The binder covers a patch of S-adenosylmethionine tRNA ribosyltransferase from Rhodobacterales that is formed mainly by helices and loops. The surface is rich in arginine, interspersed with serines and less polar residues such as proline, cysteine and methionine.

Target sequence: MDGLTDARIAAVIRTLADQRAGRSFCPSEAARALTDDWRPVMPDVRRVAAGLADIKATQKGQEVDPLTARGPIRLARR

Starting binder, 71 residues: QSQATRDMIDIVEEQARKYSLKEEVDSLMSAAEYLAYEYPEAEGEMARVLRILREAKAKGESWDELLAKIQ

Folding the sequences together gives this model.
């Protein structure tokens, strides 16, 4: 976890959103791009995504708050 | 049926409305890996889902073929 900044996490999320051209992706894709031991980074990915106005989170096709939604979410460019 | 499998089916149905399976299969495999982490008791179910997804990728299967195997 050390050495990862919110800015770097945000940059990876946005890069993936661009690469996906509007399609949704799992937050784990961002975590895996950041580090090999990605599973512990997942809460930070969700938290940072919640602060990005240009990124939406969905669950079962409905927009959700990534901080409070329970269970898996998808991220996408808004 | 476990919560992880229900969550996986929900994701598959969401993606199937908009995109082809070929476009989405790698992202779906990443989702299954995450569900195995989030629901450790479902690790075996998600390993099965991953095998189904790898087969679907290799064979170019349709969404309906994928869902029939997962459900």
């Amino acid at each position: 976890m050390d050495g990862l900044t919110d800015a770097r996490i945000a940059a990876v999320i946005r890069t993936l959103a661009d690469q996906r051209a509007g399609r949704s992706f799992c937050p784990s894709e961002a975590a895996r791009a950041l580090t090999d031991d990605w599973r512990p980074v997942m809460p930070d990915v969700r938290r940072v995504a919640a602060g990005l106005a240009d990124i939406k989170a969905t669950q079962k096709g409905q927009e959700v708050d990534p901080l409070t939604a329970r269970g898996p979410i998808r991220l996408a460019r808004r | 049926q476990s919560q992880a499998t229900r969550d996986m089916i929900d994701i598959v149905e969401e993606q199937a409305r908009k995109y082809s399976l070929k476009e989405e299969v790698d992202s779906l495999m990443s989702a299954a890996e995450y569900l195995a982490y989030e629901y450790p008791e479902a690790e075996g179910e998600m390993a099965r889902v991953l095998r189904i997804l790898r087969e679907a990728k290799a064979k170019g299967e349709s969404w309906d073929e994928l869902l029939a195997k997962i459900q």

All structures and binding effects here are computed predictions, not laboratory measurements.

Two binder helices face the patch. Helix 1 passes the target's Lys60, Gly61 and Arg74, while helix 2 runs from its Arg20 and Arg23, past Ser28, to Arg39 and Pro72. Each step makes one swap in the parent sequence, the best design so far, and only an improvement is carried forward.

## Step 1: Y34I

Per the model, Y34I probably impairs recognition of the target severely. The binder's Tyr34, on helix 2, rests against target residues Cys26, Met42 and Pro72. Isoleucine has neither its reach nor a polar group, which may matter, but the variant cannot be placed reliably enough to tell.

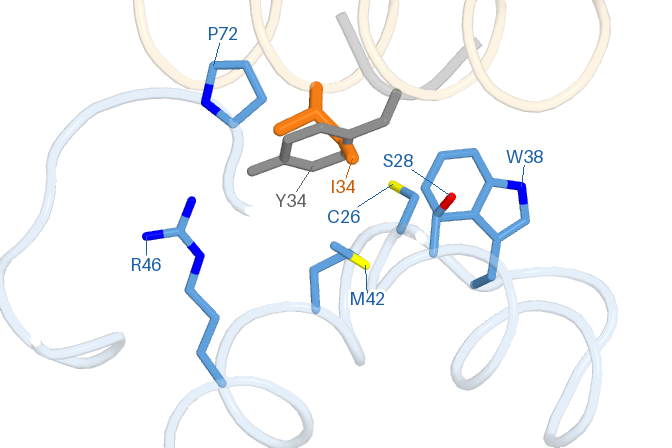
Y34I, with the old side chain in gray, the new one in orange, and target residues including Cys26, Met42 and Pro72 in blue. Only one of the repeated predictions is pictured each time, with dashes for its possible hydrogen bonds; the text follows the consensus of the predictions, so the two can differ.

## Step 2: Y37E

The predicted interaction between the target and the Y37E variant suffers. Tyr37 of helix 2 lies against the target's Arg39. Glutamate could in principle pair with that arginine, yet no dependable binding arrangement emerges, suggesting that the ring's surface is worth more here than a charge.

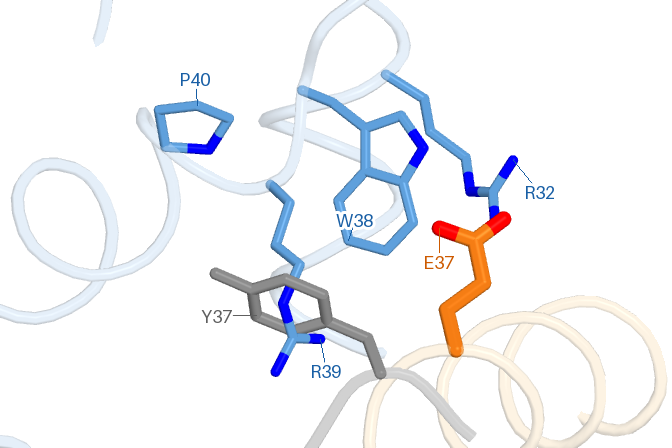
Y37E beside target residues Arg32, Trp38, Arg39 and Pro40.

## Step 3: L35V

Predicted affinity after L35V stands far above that of the parent sequence. Both side chains touch the target's Pro72 from helix 2, and with valine the neighboring binder Tyr34 also reaches the target's Ile73. The shorter side chain may let the helix settle closer to this loop. L35V is carried forward.

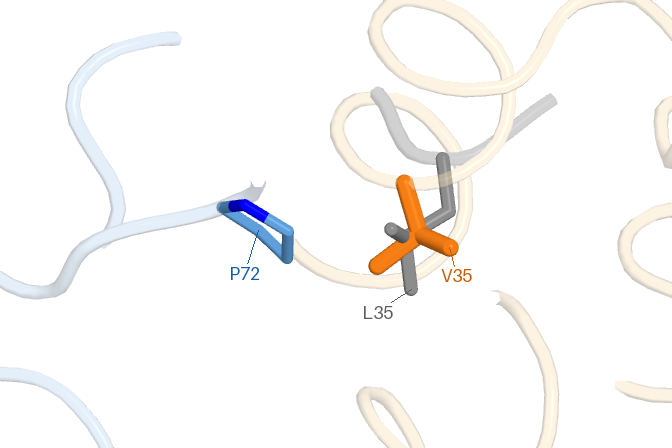
L35V beside the target's Pro72.

## Step 4: A31M

The model suggests that A31M weakens recognition of the target. Ala31 of helix 2 only grazes the target's Cys26 and Arg74, whereas methionine presses against Cys26 and Pro72. New contacts appear elsewhere, including a salt bridge from binder Glu24 to target Arg74, but the binder's Asp10, Gln15 and Tyr34 lose contacts with the target's Lys60, Ser24 and Pro27, respectively. The added bulk seems to shift the whole fit.

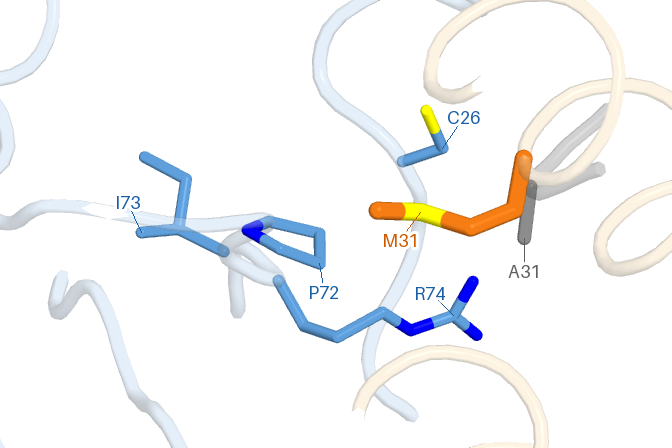
A31M among target residues Cys26, Pro72, Ile73 and Arg74.

## Step 5: Y34D

The modelled interaction with the target benefits from Y34D. The binder's Tyr34 touches the target's Cys26, Pro27, Met42, Pro72 and Ile73 and hydrogen-bonds to Arg46. Aspartate retains only Cys26 of these, but hydrogen-bonds to both the backbone and side chain of the target's Ser28.

Binder Ser30 gains contact with Cys26 while losing its backbone hydrogen bond to Ser28, and binder Gln15 loses its bond to target Ser24. Ser28 lies near the start of a helix, where a short carboxylate is often welcome, and this may outweigh the losses. Y34D joins the parent sequence.

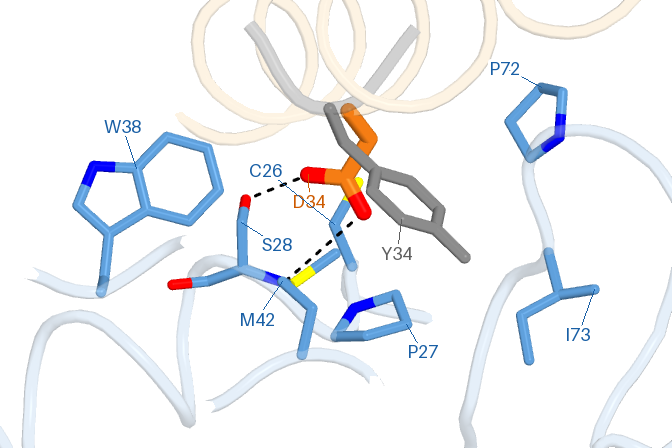
Y34D with target residues including Cys26, Ser28, Met42 and Pro72.

## Step 6: D7Y

Computed affinity after D7Y falls far below that of the parent sequence. Either residue touches the target's Pro72 from helix 1. Binder Tyr39 gains contact with target Gly71, but the binder's Asp10, Ile11 and Glu33 part from the target's Lys60, Pro72 and Trp38, respectively. Extra bulk and the loss of a negative charge near Lys60 are both plausible causes.

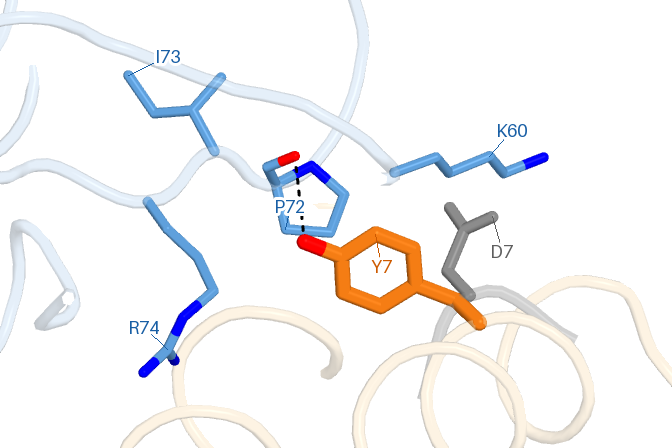
D7Y near target residues Lys60, Pro72, Ile73 and Arg74.

## Step 7: Q15Y

According to the model, Q15Y probably harms recognition greatly. Gln15 of helix 1 now only brushes the target's Ser24 and Arg74, and tyrosine hydrogen-bonds to both. However, binder Ile11 comes away from target Pro72 and Arg74, and binder Glu33 no longer rests on target Arg32. The ring appears to win its contacts at the expense of more useful ones.

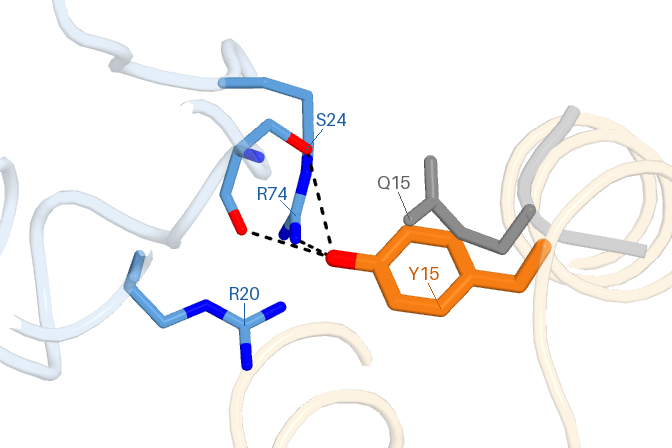
Q15Y with the target's Arg20, Ser24 and Arg74.

## Step 8: E24D

The interaction between the target and the E24D variant is expected to suffer. Glu24 of helix 2 forms salt bridges with the target's Arg20 and Arg23, while aspartate makes no lasting contact. The charge is the same, so the side chain is probably one methylene group too short.

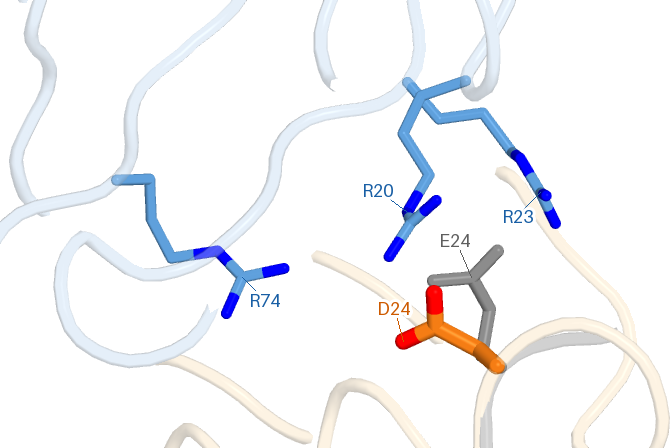
E24D with the target's Arg20, Arg23 and Arg74.

## Step 9: E38Q

Modelled affinity after E38Q stands below that of the parent sequence. Like Glu38 of helix 2, glutamine lies against the target's Gly71 and Pro72, but a neutral amide cannot keep the salt bridge to Arg46. That likely contributes, along with other losses such as a hydrogen bond from binder Asp34 to target Ser28.

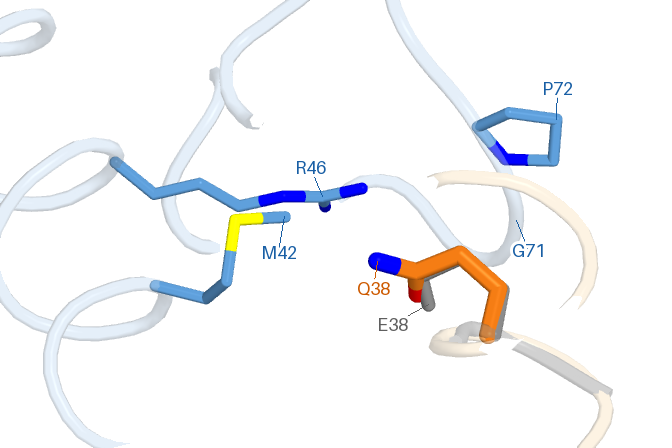
E38Q among target residues Met42, Arg46, Gly71 and Pro72.

## Step 10: E33K

Per the model, E33K probably enhances recognition of the target. Both residues lie along the target's Arg32 and Trp38 from helix 2, but lysine replaces a salt bridge to Arg32 with two positive charges close together. Binder Ser30 recovers its backbone hydrogen bond to target Ser28, while binder Asp10 leaves target Lys60. These contacts do not clearly explain the gain. E33K is kept alongside L35V/Y34D.

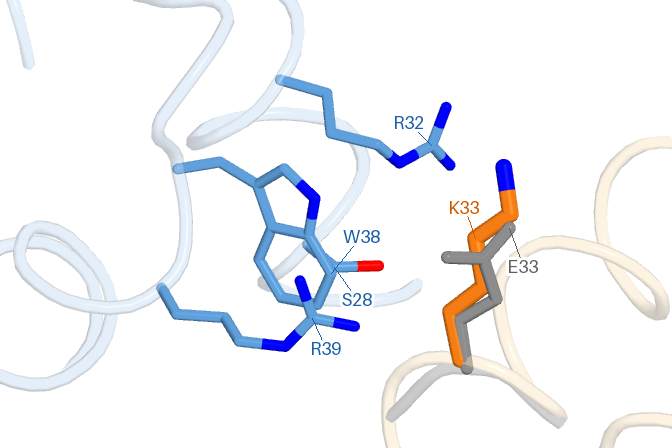
E33K near target residues Ser28, Arg32, Trp38 and Arg39.

## Step 11: I11Y

The computed interaction suffers badly with I11Y. Ile11 of helix 1 sits against the target's Pro72 and Arg74, and with tyrosine there the binder's position becomes uncertain. The space may be too tight for a ring.

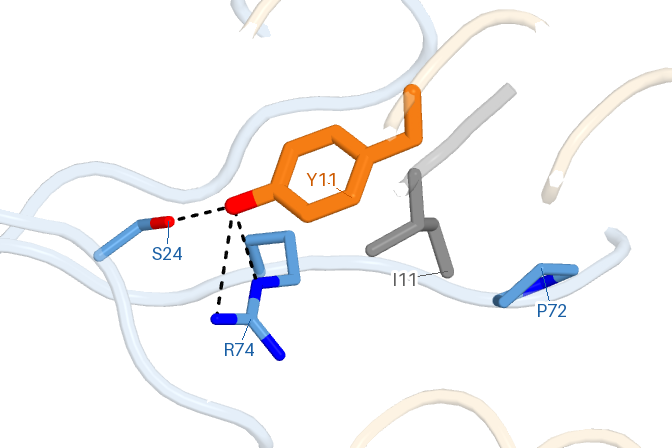
I11Y with the target's Ser24, Pro72 and Arg74.

## Step 12: Q3V

Predicted affinity after Q3V is about level with that of the parent sequence. Gln3, early in helix 1, scarcely reaches the target's Lys60, and valine has no consistent partner. The position seems peripheral, and glutamine stays.

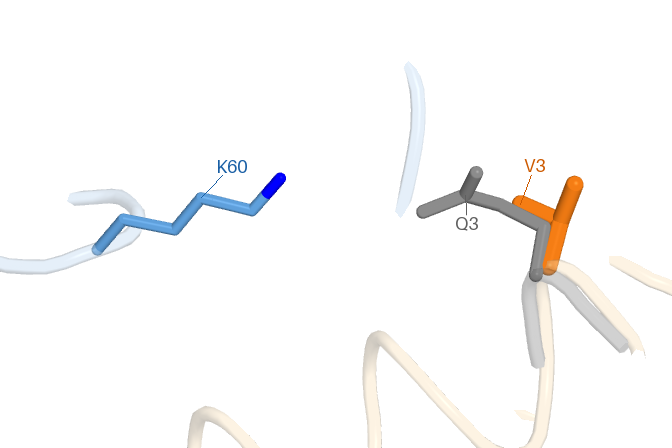
Q3V and the target's Lys60.

## Step 13: Q15M

The model indicates that Q15M sharply impairs recognition. The binder's Gln15 has only marginal contact with target Ser24 and Arg74, and the methionine variant yields no trustworthy complex, so the contacts leave the loss unexplained. Taken with Q15Y, it hints that a modest, polar side chain suits this spot.

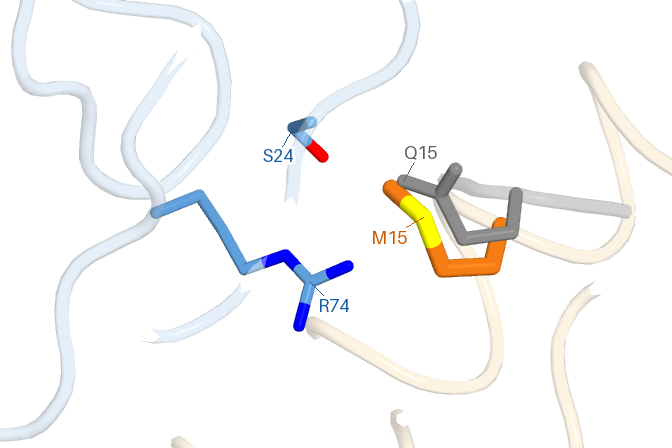
Q15M near the target's Ser24 and Arg74.

## Step 14: E23V

The predicted interaction between the target and the E23V variant suffers heavily. Glu23 of helix 2 only skirts the target's Arg20 and Arg23. Valine makes contact with Arg23, but binder Ile11 leaves target Arg74, and the binder's Ser27 and Ser30 lose hydrogen bonds to the target's Glu29 and Ser28. Glutamate may help orient the binder by attracting the arginines from a distance.

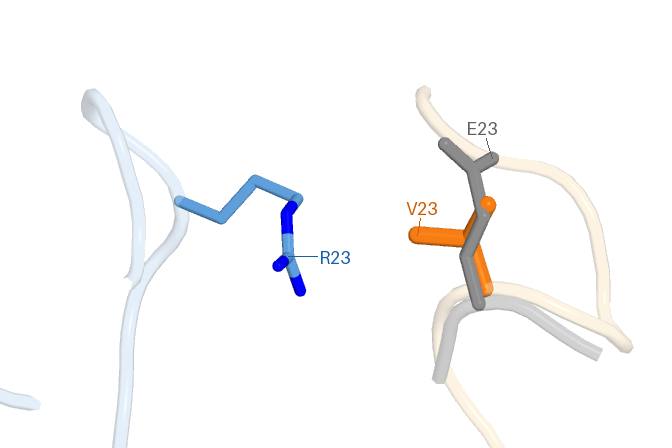
E23V beside the target's Arg23.

## Step 15: D34Y

Expected affinity after D34Y lies far below that of the parent sequence. The restored tyrosine touches the target's Met42 and hydrogen-bonds to Arg46, but gives up aspartate's contact with Cys26 and its bonds to Ser28. The binder's Ser30 and Lys33 also lift off the target's Cys26 and Arg32. This reversal supports the reading that the bonds to Ser28 matter more than the ring.

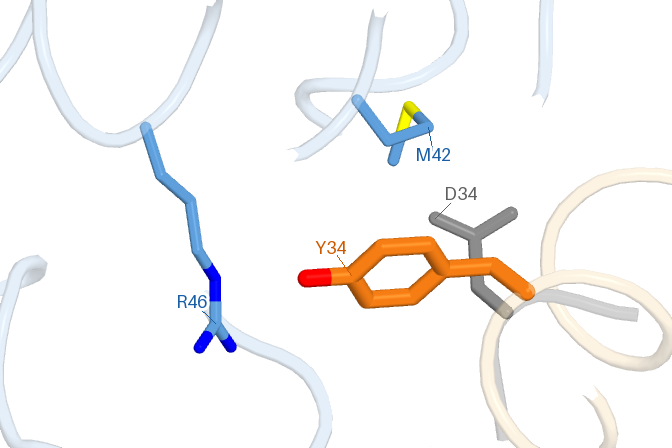
D34Y with the target's Met42 and Arg46, the old binder superimposed on the new pose.

## Step 16: E23F

Per the model, E23F probably damages recognition severely. The binder again loses the glutamate at the fringe of target Arg20 and Arg23, and this time it cannot be positioned with any certainty. Two hydrophobic replacements of different sizes both fare poorly, pointing to charge or polarity as the likely requirement.

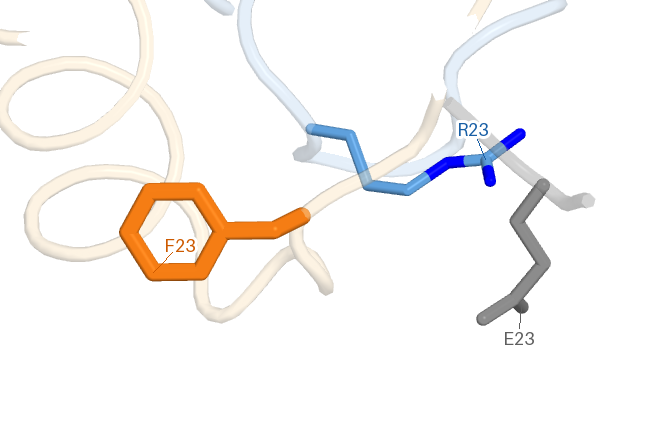
E23F with the target's Arg23, the variant superimposed on the earlier design's pose.

## Step 17: D7W

The modelled interaction suffers greatly from D7W. In the current parent sequence, Asp7 forms a salt bridge with the target's Lys60 and touches Pro72. Tryptophan covers Gly71 and Pro72 but forfeits the bridge. Although the binder's Asp10 and Glu14 now reach Lys60, its Ile11, Ser30 and Lys33 lose contacts with the target's Arg74, Ser28 and Trp38, respectively. As with D7Y, trading a small acid for a large ring seems to unsettle both helices.

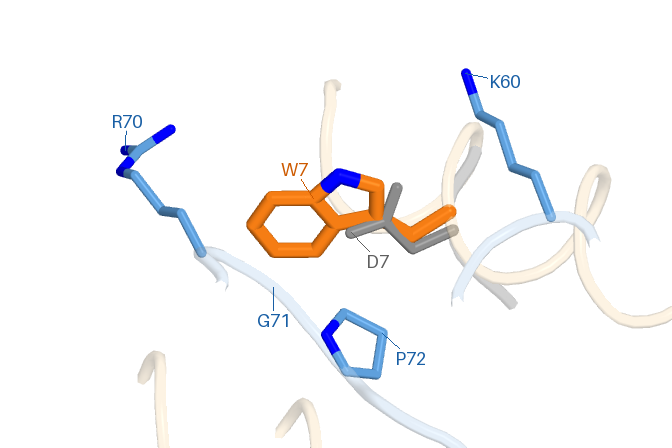
D7W among target residues Lys60, Arg70, Gly71 and Pro72.

## The resulting design

The best design is E33K/Y34D/L35V. It is predicted to bind far better than the starting binder, and its interface is modelled with confidence.

Final sequence: QSQATRDMIDIVEEQARKYSLKEEVDSLMSAAKDVAYEYPEAEGEMARVLRILREAKAKGESWDELLAKIQ

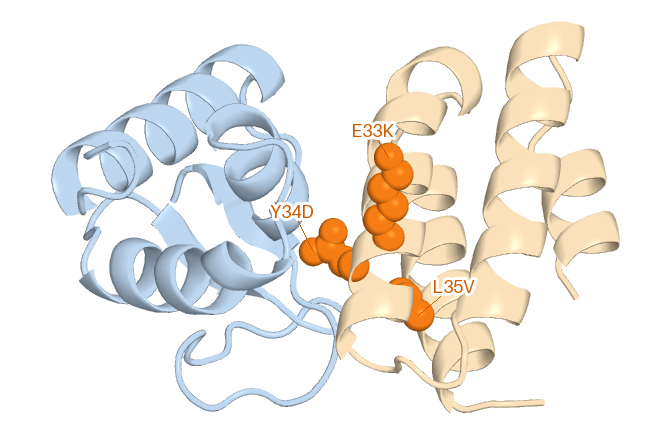
The whole final complex, with the target in pale blue, the binder in pale orange and the E33K/Y34D/L35V side chains as orange spheres.

## What the target wants

On binder helix 2, the predictions favor compact residues at the center: alanine at 31, valine at 35 against the target's Pro72, and aspartate at 34 to hydrogen-bond with its Ser28. They favor glutamates at 23 and 24 toward the target's Arg20 and Arg23, another at 38 for Arg46, and tyrosine at 37 against Trp38, Arg39 and Met42. Binder Ser27 and Ser30 add hydrogen bonds, though neither is varied here. Position 33 shows the limits of simple charge matching, since lysine is preferred to glutamate beside the target's Arg32.

On helix 1, the predictions favor aspartate at 7 near the target's Lys60, isoleucine at 11 against its Pro72 and Arg74, and glutamine at 15, while position 3 tolerates valine. They argue against aromatic rings at 7, 11 and 15, methionine at 15 or 31, isoleucine or tyrosine at 34, hydrophobic residues at 23, a shorter acid at 24 and a neutral amide at 38. On this surface, a larger side chain that gains contacts of its own often costs others elsewhere.